Designing a minibinder against a CENP-V/GFA domain-containing protein

The target, a CENP-V/GFA domain-containing protein from Phyllobacteriaceae: MSAHRGGCHCGNIHLTFETGIVPSEMEIRACQCAFCVRHGSRAAADPQGRLIVAVEDEARLHRYRFGLRTADYLICRDCGVYAAAVTTDGEPRAIVIVNALDDRPRFNREPVPMDYDAENKEGRIARRQARWMPVEIRSGLSG

The starting binder, a helical miniprotein of 74 residues: GSAEERIVRRLRRFVKETPDVDYDAVRALANQLIDEEEAKNRLSPEEAVDVQFAAARIYREEMERRERERGRGR

A model of the two together, with the target as the first chain:
Amino acid sequence: MSAHRGGCHCGNIHLTFETGIVPSEMEIRACQCAFCVRHGSRAAADPQGRLIVAVEDEARLHRYRFGLRTADYLICRDCGVYAAAVTTDGEPRAIVIVNALDDRPRFNREPVPMDYDAENKEGRIARRQARWMPVEIRSGLSG
Amino acid sequence: GSAEERIVRRLRRFVKETPDVDYDAVRALANQLIDEEEAKNRLSPEEAVDVQFAAARIYREEMERRERERGRGR
């Protein structure tokens, strides 16, 4: 089990991605929806791992929702970095945005394009429950 | 001092002594120092998060200080 740190550009959001999967073997997913394409985002998750999201000031965290509104897309309000997404229903599950990891060049598999447009809400929840990872969101010290 | 205090002191010095420092450099040093202290069992996971937040604050405060110095019209 290794830990990979990252975060947004200004330090409001810190990420710790814990996984037993070597970065060069990690599946990288590139969702093709209009939001994700605009970010050029590359996502990863290990259902046997976990993600810790530590936020210094929650007022500077933006939880964006759209479409079926089944996830919060975690964006730093100050610097604009999209760092992670977390399910809004049930037990929280997450993906990490590899672009925000400090060792992002090590996550170098060809991104797999993902098209989820045909999913209904129930299907989307079930897929994320199975393929996303346990997550903890912590408040940090006030600065 | 504690491991956390030693790391914070090193980060403050680094930021002050590096003319074109960016936050990525500060974070890289912080993570290196965290890893070293964790390997010696001298830093808890909660303390590591505190150090990471301190690194961001140290950087931000110094950049604000440098901005004020530029505005004084030398």
């Amino acid at each position: 089990m290794s830990a990979h740190r990252g975060g947004c550009h200004c330090g409001n959001i810190h990420l710790t991605f814990e996984t037993g999967i070597v970065p060069s073997e990690m599946e990288i997913r590139a969702c093709q929806c209009a939001f994700c394409v605009r970010h050029g985002s590359r996502a990863a998750a290990d259902p046997q791992g976990r993600l810790i999201v530590a936020v210094e000031d929650e007022a500077r965290l933006h939880r964006y929702r759209f479409g079926l509104r089944t996830a919060d897309y975690l964006i730093c309000r100050d610097c604009g970095v999209y760092a992670a997404a977390v399910t809004t229903d049930g037990e929280p599950r997450a993906i990490v945005i590899v672009n925000a990891l400090d060792d992002r060049p090590r996550f170098n598999r060809e991104p797999v394009p993902m098209d989820y447009d045909a999913e209904n809400k129930e299907g989307r929840i079930a897929r994320r429950q199975a393929r996303w990872m346990p997550v903890e969101i912590r408040s940090g010290l006030s600065g | 001092g504690s491991a956390e205090e030693r790391i914070v002191r090193r980060l403050r010095r680094f930021v002050k002594e590096t003319p074109d420092v960016d936050y990525d450099a500060v974070r890289a040093l912080a993570n290196q120092l965290i890893d070293e202290e964790e390997a010696k069992n001298r830093l808890s996971p909660e303390e590591a998060v505190d150090v990471q937040f301190a690194a961001a604050r140290i950087y931000r405060e110094e950049m604000e200080r440098r901005e004020r110095e530029r505005g004084r019209g030398r």

The target site combined strands and loops. The strands supplied nonpolar Ile52, Ala54 and Val55, polar His14 and Thr16, and charged Arg5, Glu18 and Arg138. The loops added Cys8 to Gly11, Glu56, Arg60, Asp102 and Gly140. All structures and effects on binding described here were computed, and none was tested by experiment. The starting binder, the first running best, could not be placed on the target with confidence.

1. Once Q52E, F53I and A56R were introduced, the binder was predicted to bind more loosely. These edits put two charges and a branched side chain into helix 3. Neither version had a reliable pose, so contacts could not explain the decline. The starting binder remained the running best.

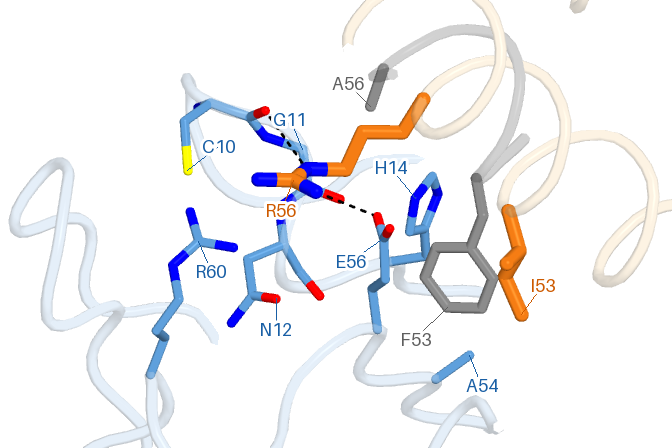
F53I and A56R near target His14, Ala54 and Glu56, with old side chains gray, new ones orange and target residues blue. In every panel, a dashed line is a polar contact in that particular model; the text goes by what most predictions agree on, which may be fewer bonds.

2. After E46D and F53L, the predicted affinity was higher. A credible complex emerged, in which helix 3 used Asp46 for a salt bridge to target Arg138 and Leu53 to cover target Ala54, Val55, Glu56 and Gly140. Leucine may have fitted this patch better than a bulky ring, although neither edit was tested alone. Both were carried forward.

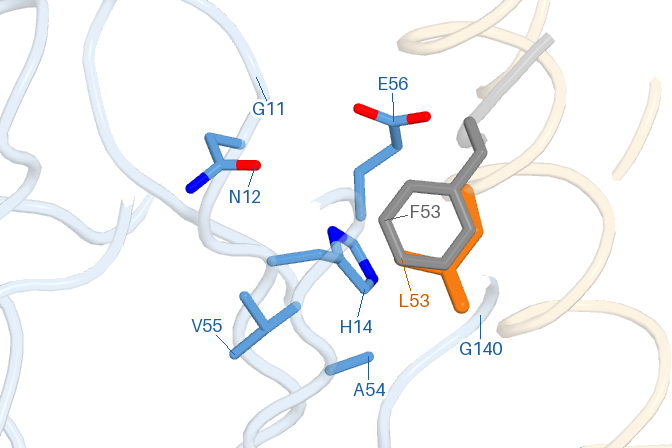
F53L beside target Ala54, Val55, Glu56 and Gly140.

3. The edits evaluated were Y23F and L53A, and the result was predicted to be a far looser binder than the running best. Tyr23 in helix 2 had rested against target Cys10 and Gly11, and binder Leu53 against the Ala54 patch. With a hydroxyl gone from one and most of the side chain from the other, no dependable pose remained. The pair was discarded.

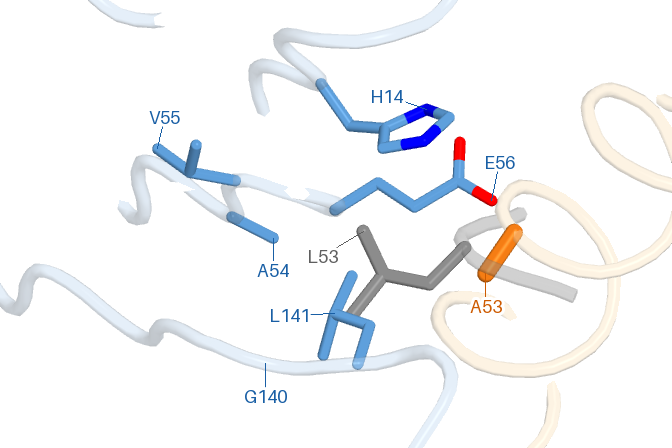
L53A near target His14, Ala54, Val55 and Glu56.

4. With the running best as the baseline, R60F sharply lowered the predicted affinity. Binder Arg60, in helix 3, had formed a salt bridge with target Glu56 while lying against the target's own, like-charged Arg60. Phenylalanine left the pose uncertain, suggesting that the attraction had outweighed the repulsion. Arginine stayed.

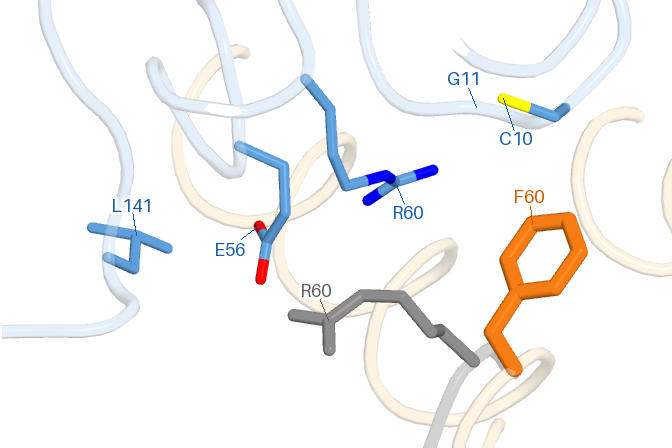
R60F near target Cys10, Glu56 and Arg60.

5. Carrying Y23F, the binder improved on the running best in predicted binding, and the edit was kept. The ring touched target Cys10 and Gly11 as before, so contacts did not explain the gain; perhaps the hydroxyl had been costly to bury. This design differed from design 3 only at binder position 53, which traced that earlier loss to L53A.

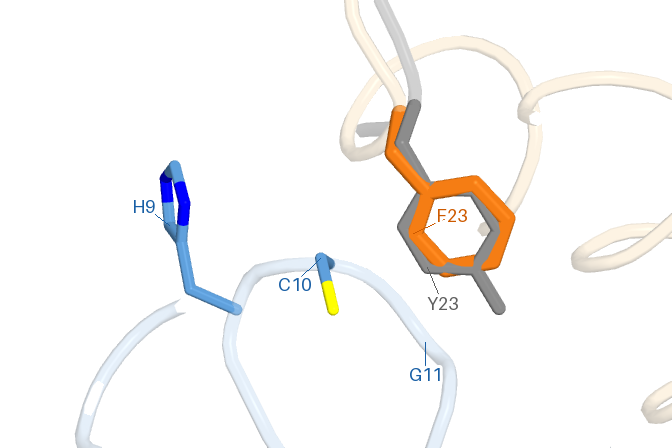
Y23F beside target His9, Cys10 and Gly11.

6. Predicted binding after R60D was greatly reduced. The binder gave up its salt bridge from this position to target Glu56 and no longer settled into a clear pose. Aspartate might have complemented target Arg60, but facing Glu56 with another acid probably mattered more. The edit was dropped.

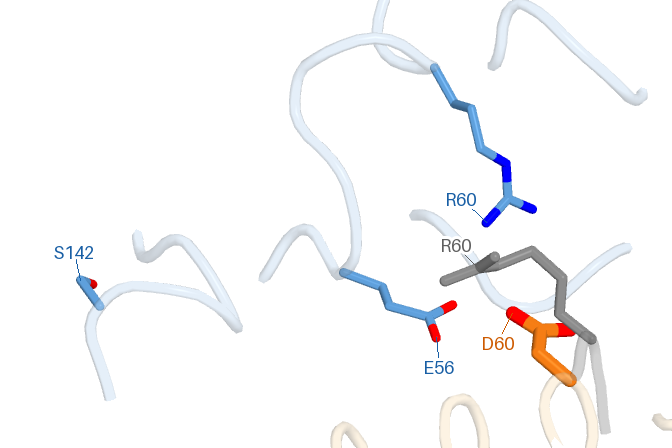
R60D near target Glu56, Arg60 and Ser142.

7. Once R57H and R60H were made, the binder was expected to bind far more loosely. Both helix 3 arginines had formed salt bridges with target Glu56. The histidines offered it hydrogen bonds instead, and binder His60 also bonded to the backbone of target Cys10. Elsewhere, binder Val49 gained contact with target Ile52, and binder Gln52 a backbone hydrogen bond to target His14. These additions apparently could not replace charge pairing, since histidine is mostly neutral. Neither edit was kept.

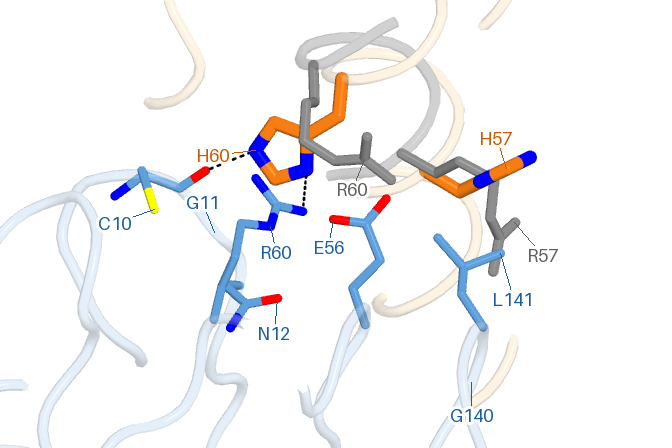
R57H and R60H near target Cys10, Glu56 and Arg60.

8. After I34M, Q52L and R57K, the computed affinity was lower. In helix 2, Met34 lay against target Arg5, which isoleucine had only grazed. Binder Leu52 stayed on target His14 and added a backbone hydrogen bond, while binder Lys57 touched target Glu56 without the former salt bridge. Losing that bridge or the glutamine amide could have been responsible. The running best stood.

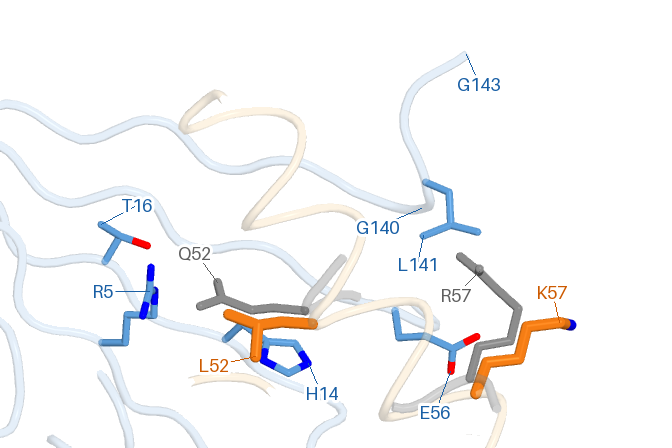
Q52L and R57K near target Arg5, His14, Thr16 and Glu56.

9. R27F and L53I were evaluated together and gave a binder predicted to be much looser than the running best. Arg27 in helix 2 had hydrogen-bonded to the backbone of target Cys8, which a phenylalanine side chain cannot do. Isoleucine branches closer to the backbone than leucine and may have suited the target's Ala54 patch less well. With no trustworthy pose to examine, the cause stayed open, and both edits were dropped.

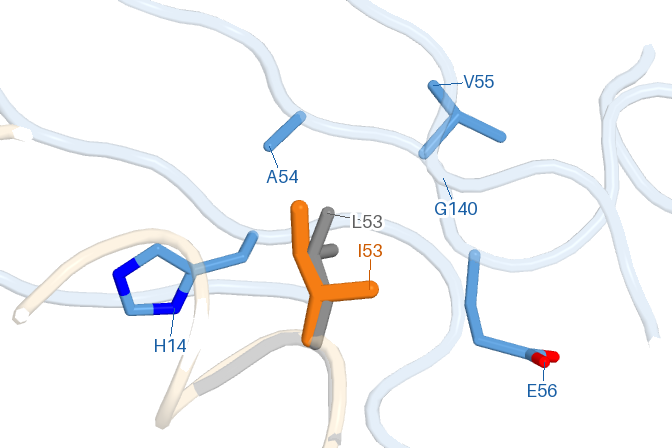
L53I, laid onto the earlier design's pose, beside target Ala54, Val55 and Glu56.

10. Against the running best, E38M, R57E and R60F greatly lowered the modeled affinity. They removed the salt bridge from Glu38 in helix 2 to target Arg5, and those from the binder's arginines to target Glu56. The binder's placement became uncertain, plausibly because charge pairing was lost on both helices at once. The design was set aside.

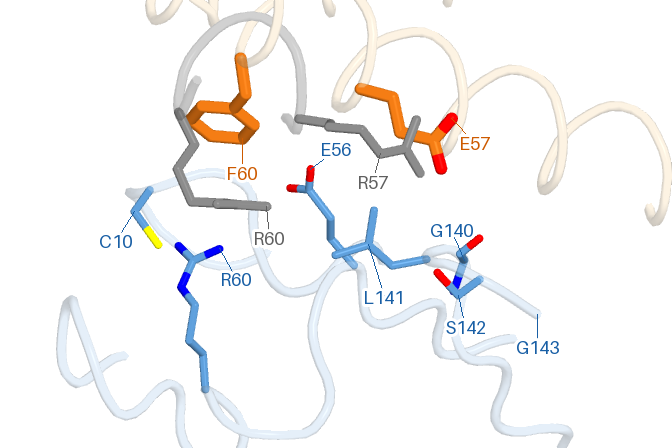
R57E and R60F near target Glu56, Arg60 and Gly140.

11. Carrying L53D and E61N, the binder was severely impaired in predicted binding. No convincing complex formed. Glu61 in helix 3 had made no lasting target contact, so the likelier cause was the short, charged aspartate placed where leucine had covered target Ala54 and Val55. Neither edit was retained.

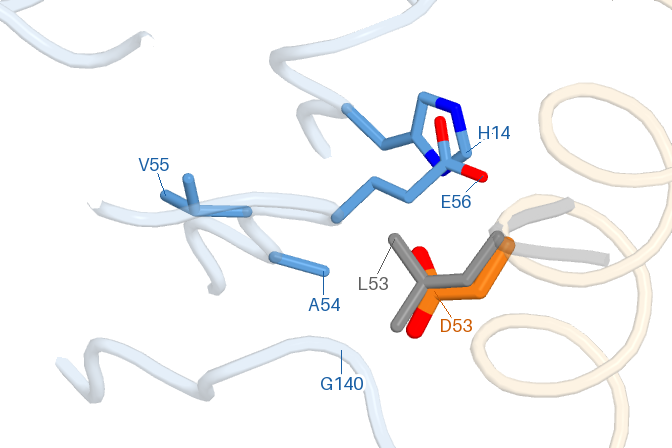
L53D beside target Ala54, Val55, Glu56 and Gly140.

12. Predicted binding after A56S and E61R was about the same. Ala56 in helix 3 had simply touched target Gly11; serine hydrogen-bonded to that residue's backbone and to target His14. Binder Phe23 and Gln52 also gained contacts with His14, but binder Arg57 lost its salt bridge to target Glu56, and position 61 still had no steady partner. Gains and losses may have cancelled, and the running best was unchanged.

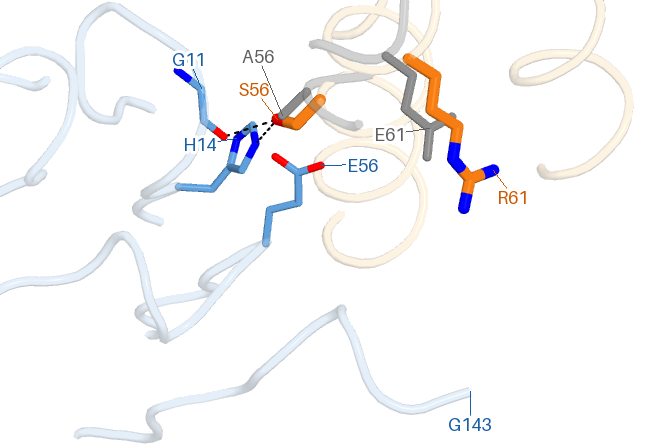
A56S and E61R with target Gly11, His14 and Glu56.

13. Once R60A was introduced, the binder was predicted to hold the target far more loosely. Alanine removed this position's salt bridge to target Glu56 without adding bulk or negative charge, yet the pose again became unreliable. This suggested that the loss of arginine itself was the problem, and the edit was rejected.

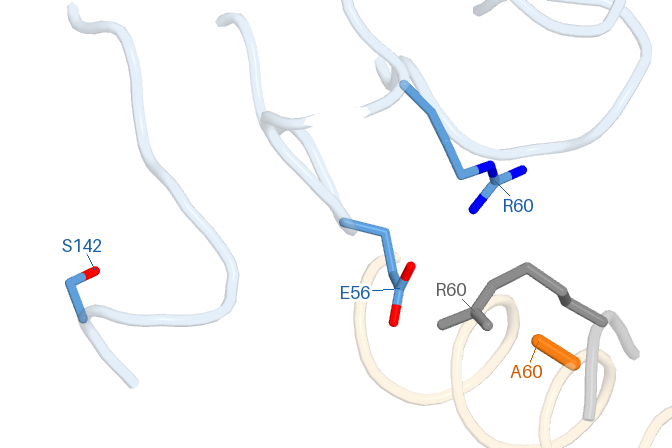
R60A near target Glu56, Arg60 and Ser142.

14. After I34M, P45V and A56S, the predicted affinity was much higher, and all three were carried forward. Binder Met34 turned a glancing contact with target Arg5 into close packing. Val45 in helix 3 reached target Glu18, whereas proline had lacked a steady partner. Binder Ser56 kept alanine's contact with target Gly11 and hydrogen-bonded to its backbone, to His14 and to Glu56. Binder Arg27, Val49 and Gln52 gained contacts with target Asp102, Ile52 and His14, respectively, although binder Arg57 left Glu56. I34M and A56S had each appeared in designs that brought no gain, which pointed to P45V or to the combination, but no edit was isolated.

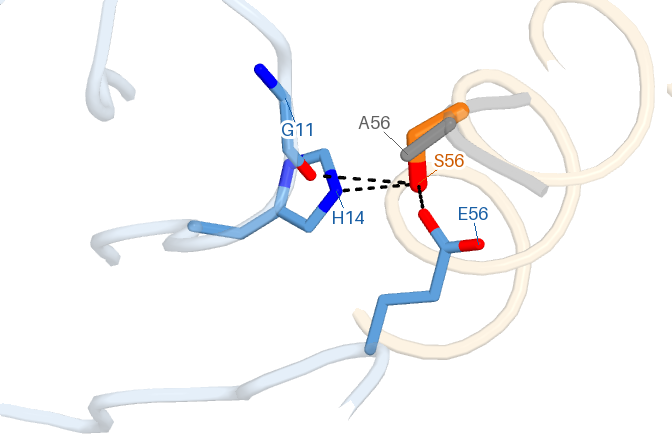
A56S beside target Gly11, His14 and Glu56.

15. The edit evaluated was Q52E, and the result was computed to be a far looser binder than the running best. Binder Gln52 had hydrogen-bonded to target Thr16 and the backbone of Leu15. Glutamate lost those bonds while gaining a salt bridge to target Arg5, and binder Arg27 lost touch with target Asp102. This strand seemed to favor an amide, which can donate hydrogen bonds as well as accept them. Glutamine stayed.

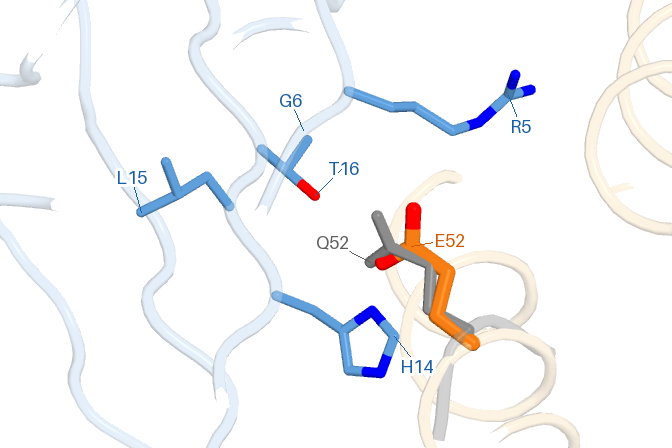
Q52E near target Arg5, His14, Leu15 and Thr16.

16. With the running best as the baseline, L53Y lowered the expected affinity. Tyrosine kept leucine's contacts with target His14, Ala54, Glu56 and Gly140, and added a hydrogen bond to the Gly140 backbone. The contacts therefore did not explain the decline, though the larger ring may have fitted less comfortably. Leucine was retained.

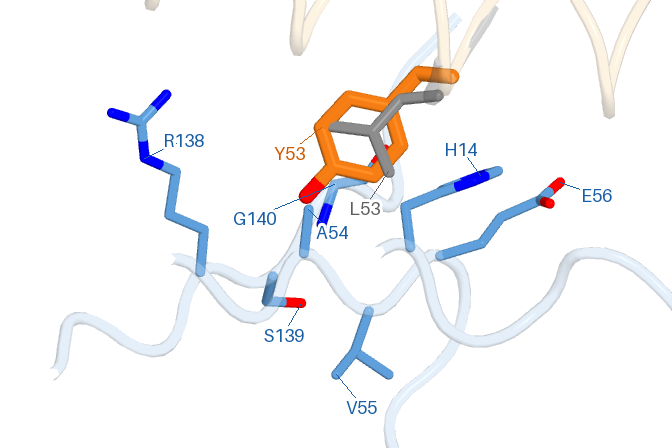
L53Y beside target His14, Ala54, Glu56 and Gly140.

17. Carrying D24Y and M34L, the binder was strongly impaired in modeled binding. In helix 2, Asp24 had only brushed target His9, and tyrosine found no consistent partner. Binder Leu34 lay against target Arg5 as methionine had, and binder Arg27 gained a hydrogen bond to the backbone of target Gly6. These small changes did not account for so large a loss. Both edits were dropped.

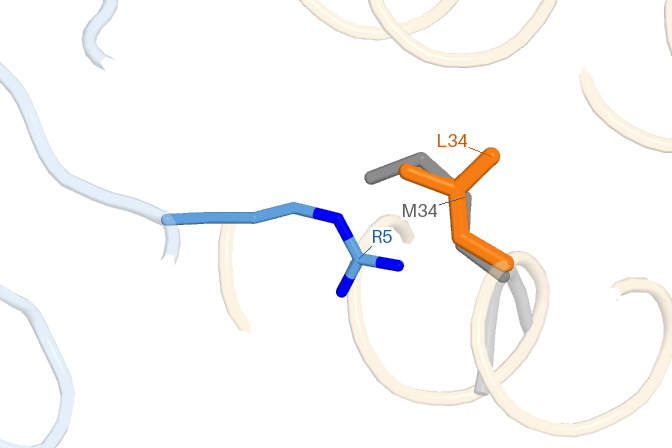
M34L beside target Arg5.

18. Predicted binding after S56F was greatly reduced. Phenylalanine touched target Gly11 and Glu56 but lost serine's hydrogen bonds to them and to His14. The backbone hydrogen bond from binder Gln52 to target His14 also disappeared. A large nonpolar ring probably crowded this polar spot, and the edit was not kept.

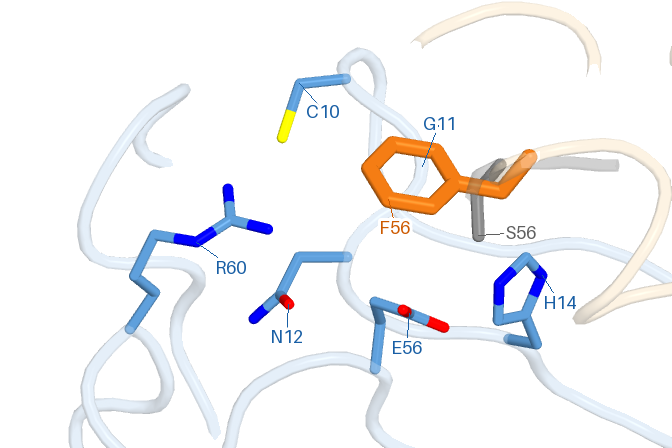
S56F near target Gly11, Asn12, His14 and Glu56.

The overall best was design 14, which carried Y23F, I34M, P45V, E46D, F53L and A56S. It had a confidently modeled interface and was predicted to bind far better than the start.

Its sequence: GSAEERIVRRLRRFVKETPDVDFDAVRALANQLMDEEEAKNRLSVDEAVDVQLAASRIYREEMERRERERGRGR

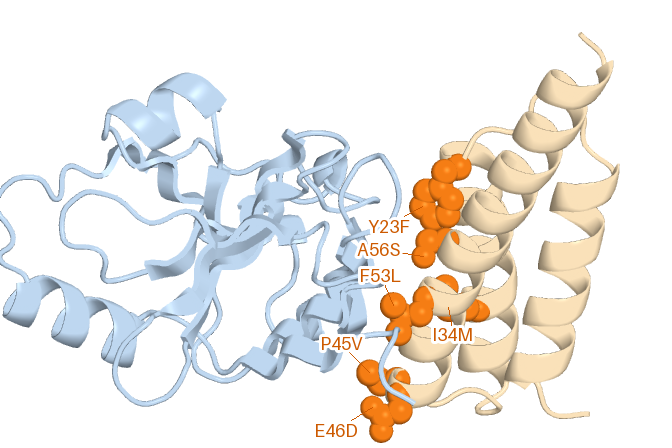
The whole final complex, with the target pale blue, the binder pale orange and side chains that differ from the start as orange spheres.

On helix 3 of the binder, the predictions favored an amide at position 52 for the target's His14 to Thr16 strand, leucine at 53 for the Ala54 patch, and arginine at 60 for Glu56. Position 56 called for a small side chain, with serine able to bond to target Gly11, His14 and Glu56. In the final model, binder Val45 and Val49 added packing against target Glu18 and Ile52, binder Asp46 paired with target Arg138, and binder Arg57 bonded to the backbone of target Gly140.

On helix 2, the predictions favored phenylalanine over tyrosine at position 23, against target Cys10 and Gly11. Binder Arg27 held the backbone of target Cys8, while binder Asn31, Met34, Asp35 and Glu38 surrounded target Arg5 with hydrogen bonds, packing and negative charge, although none of these was tested alone.

The predictions disfavored an acid at binder position 52, alanine or tyrosine at 53, a bulky ring at 56, and every replacement tried at 60. Isoleucine and aspartate at 53 also fared poorly, though only alongside other edits. At this site, a new salt bridge or hydrogen bond was no guarantee of tighter predicted binding, and each had to be weighed against what the old side chain had provided.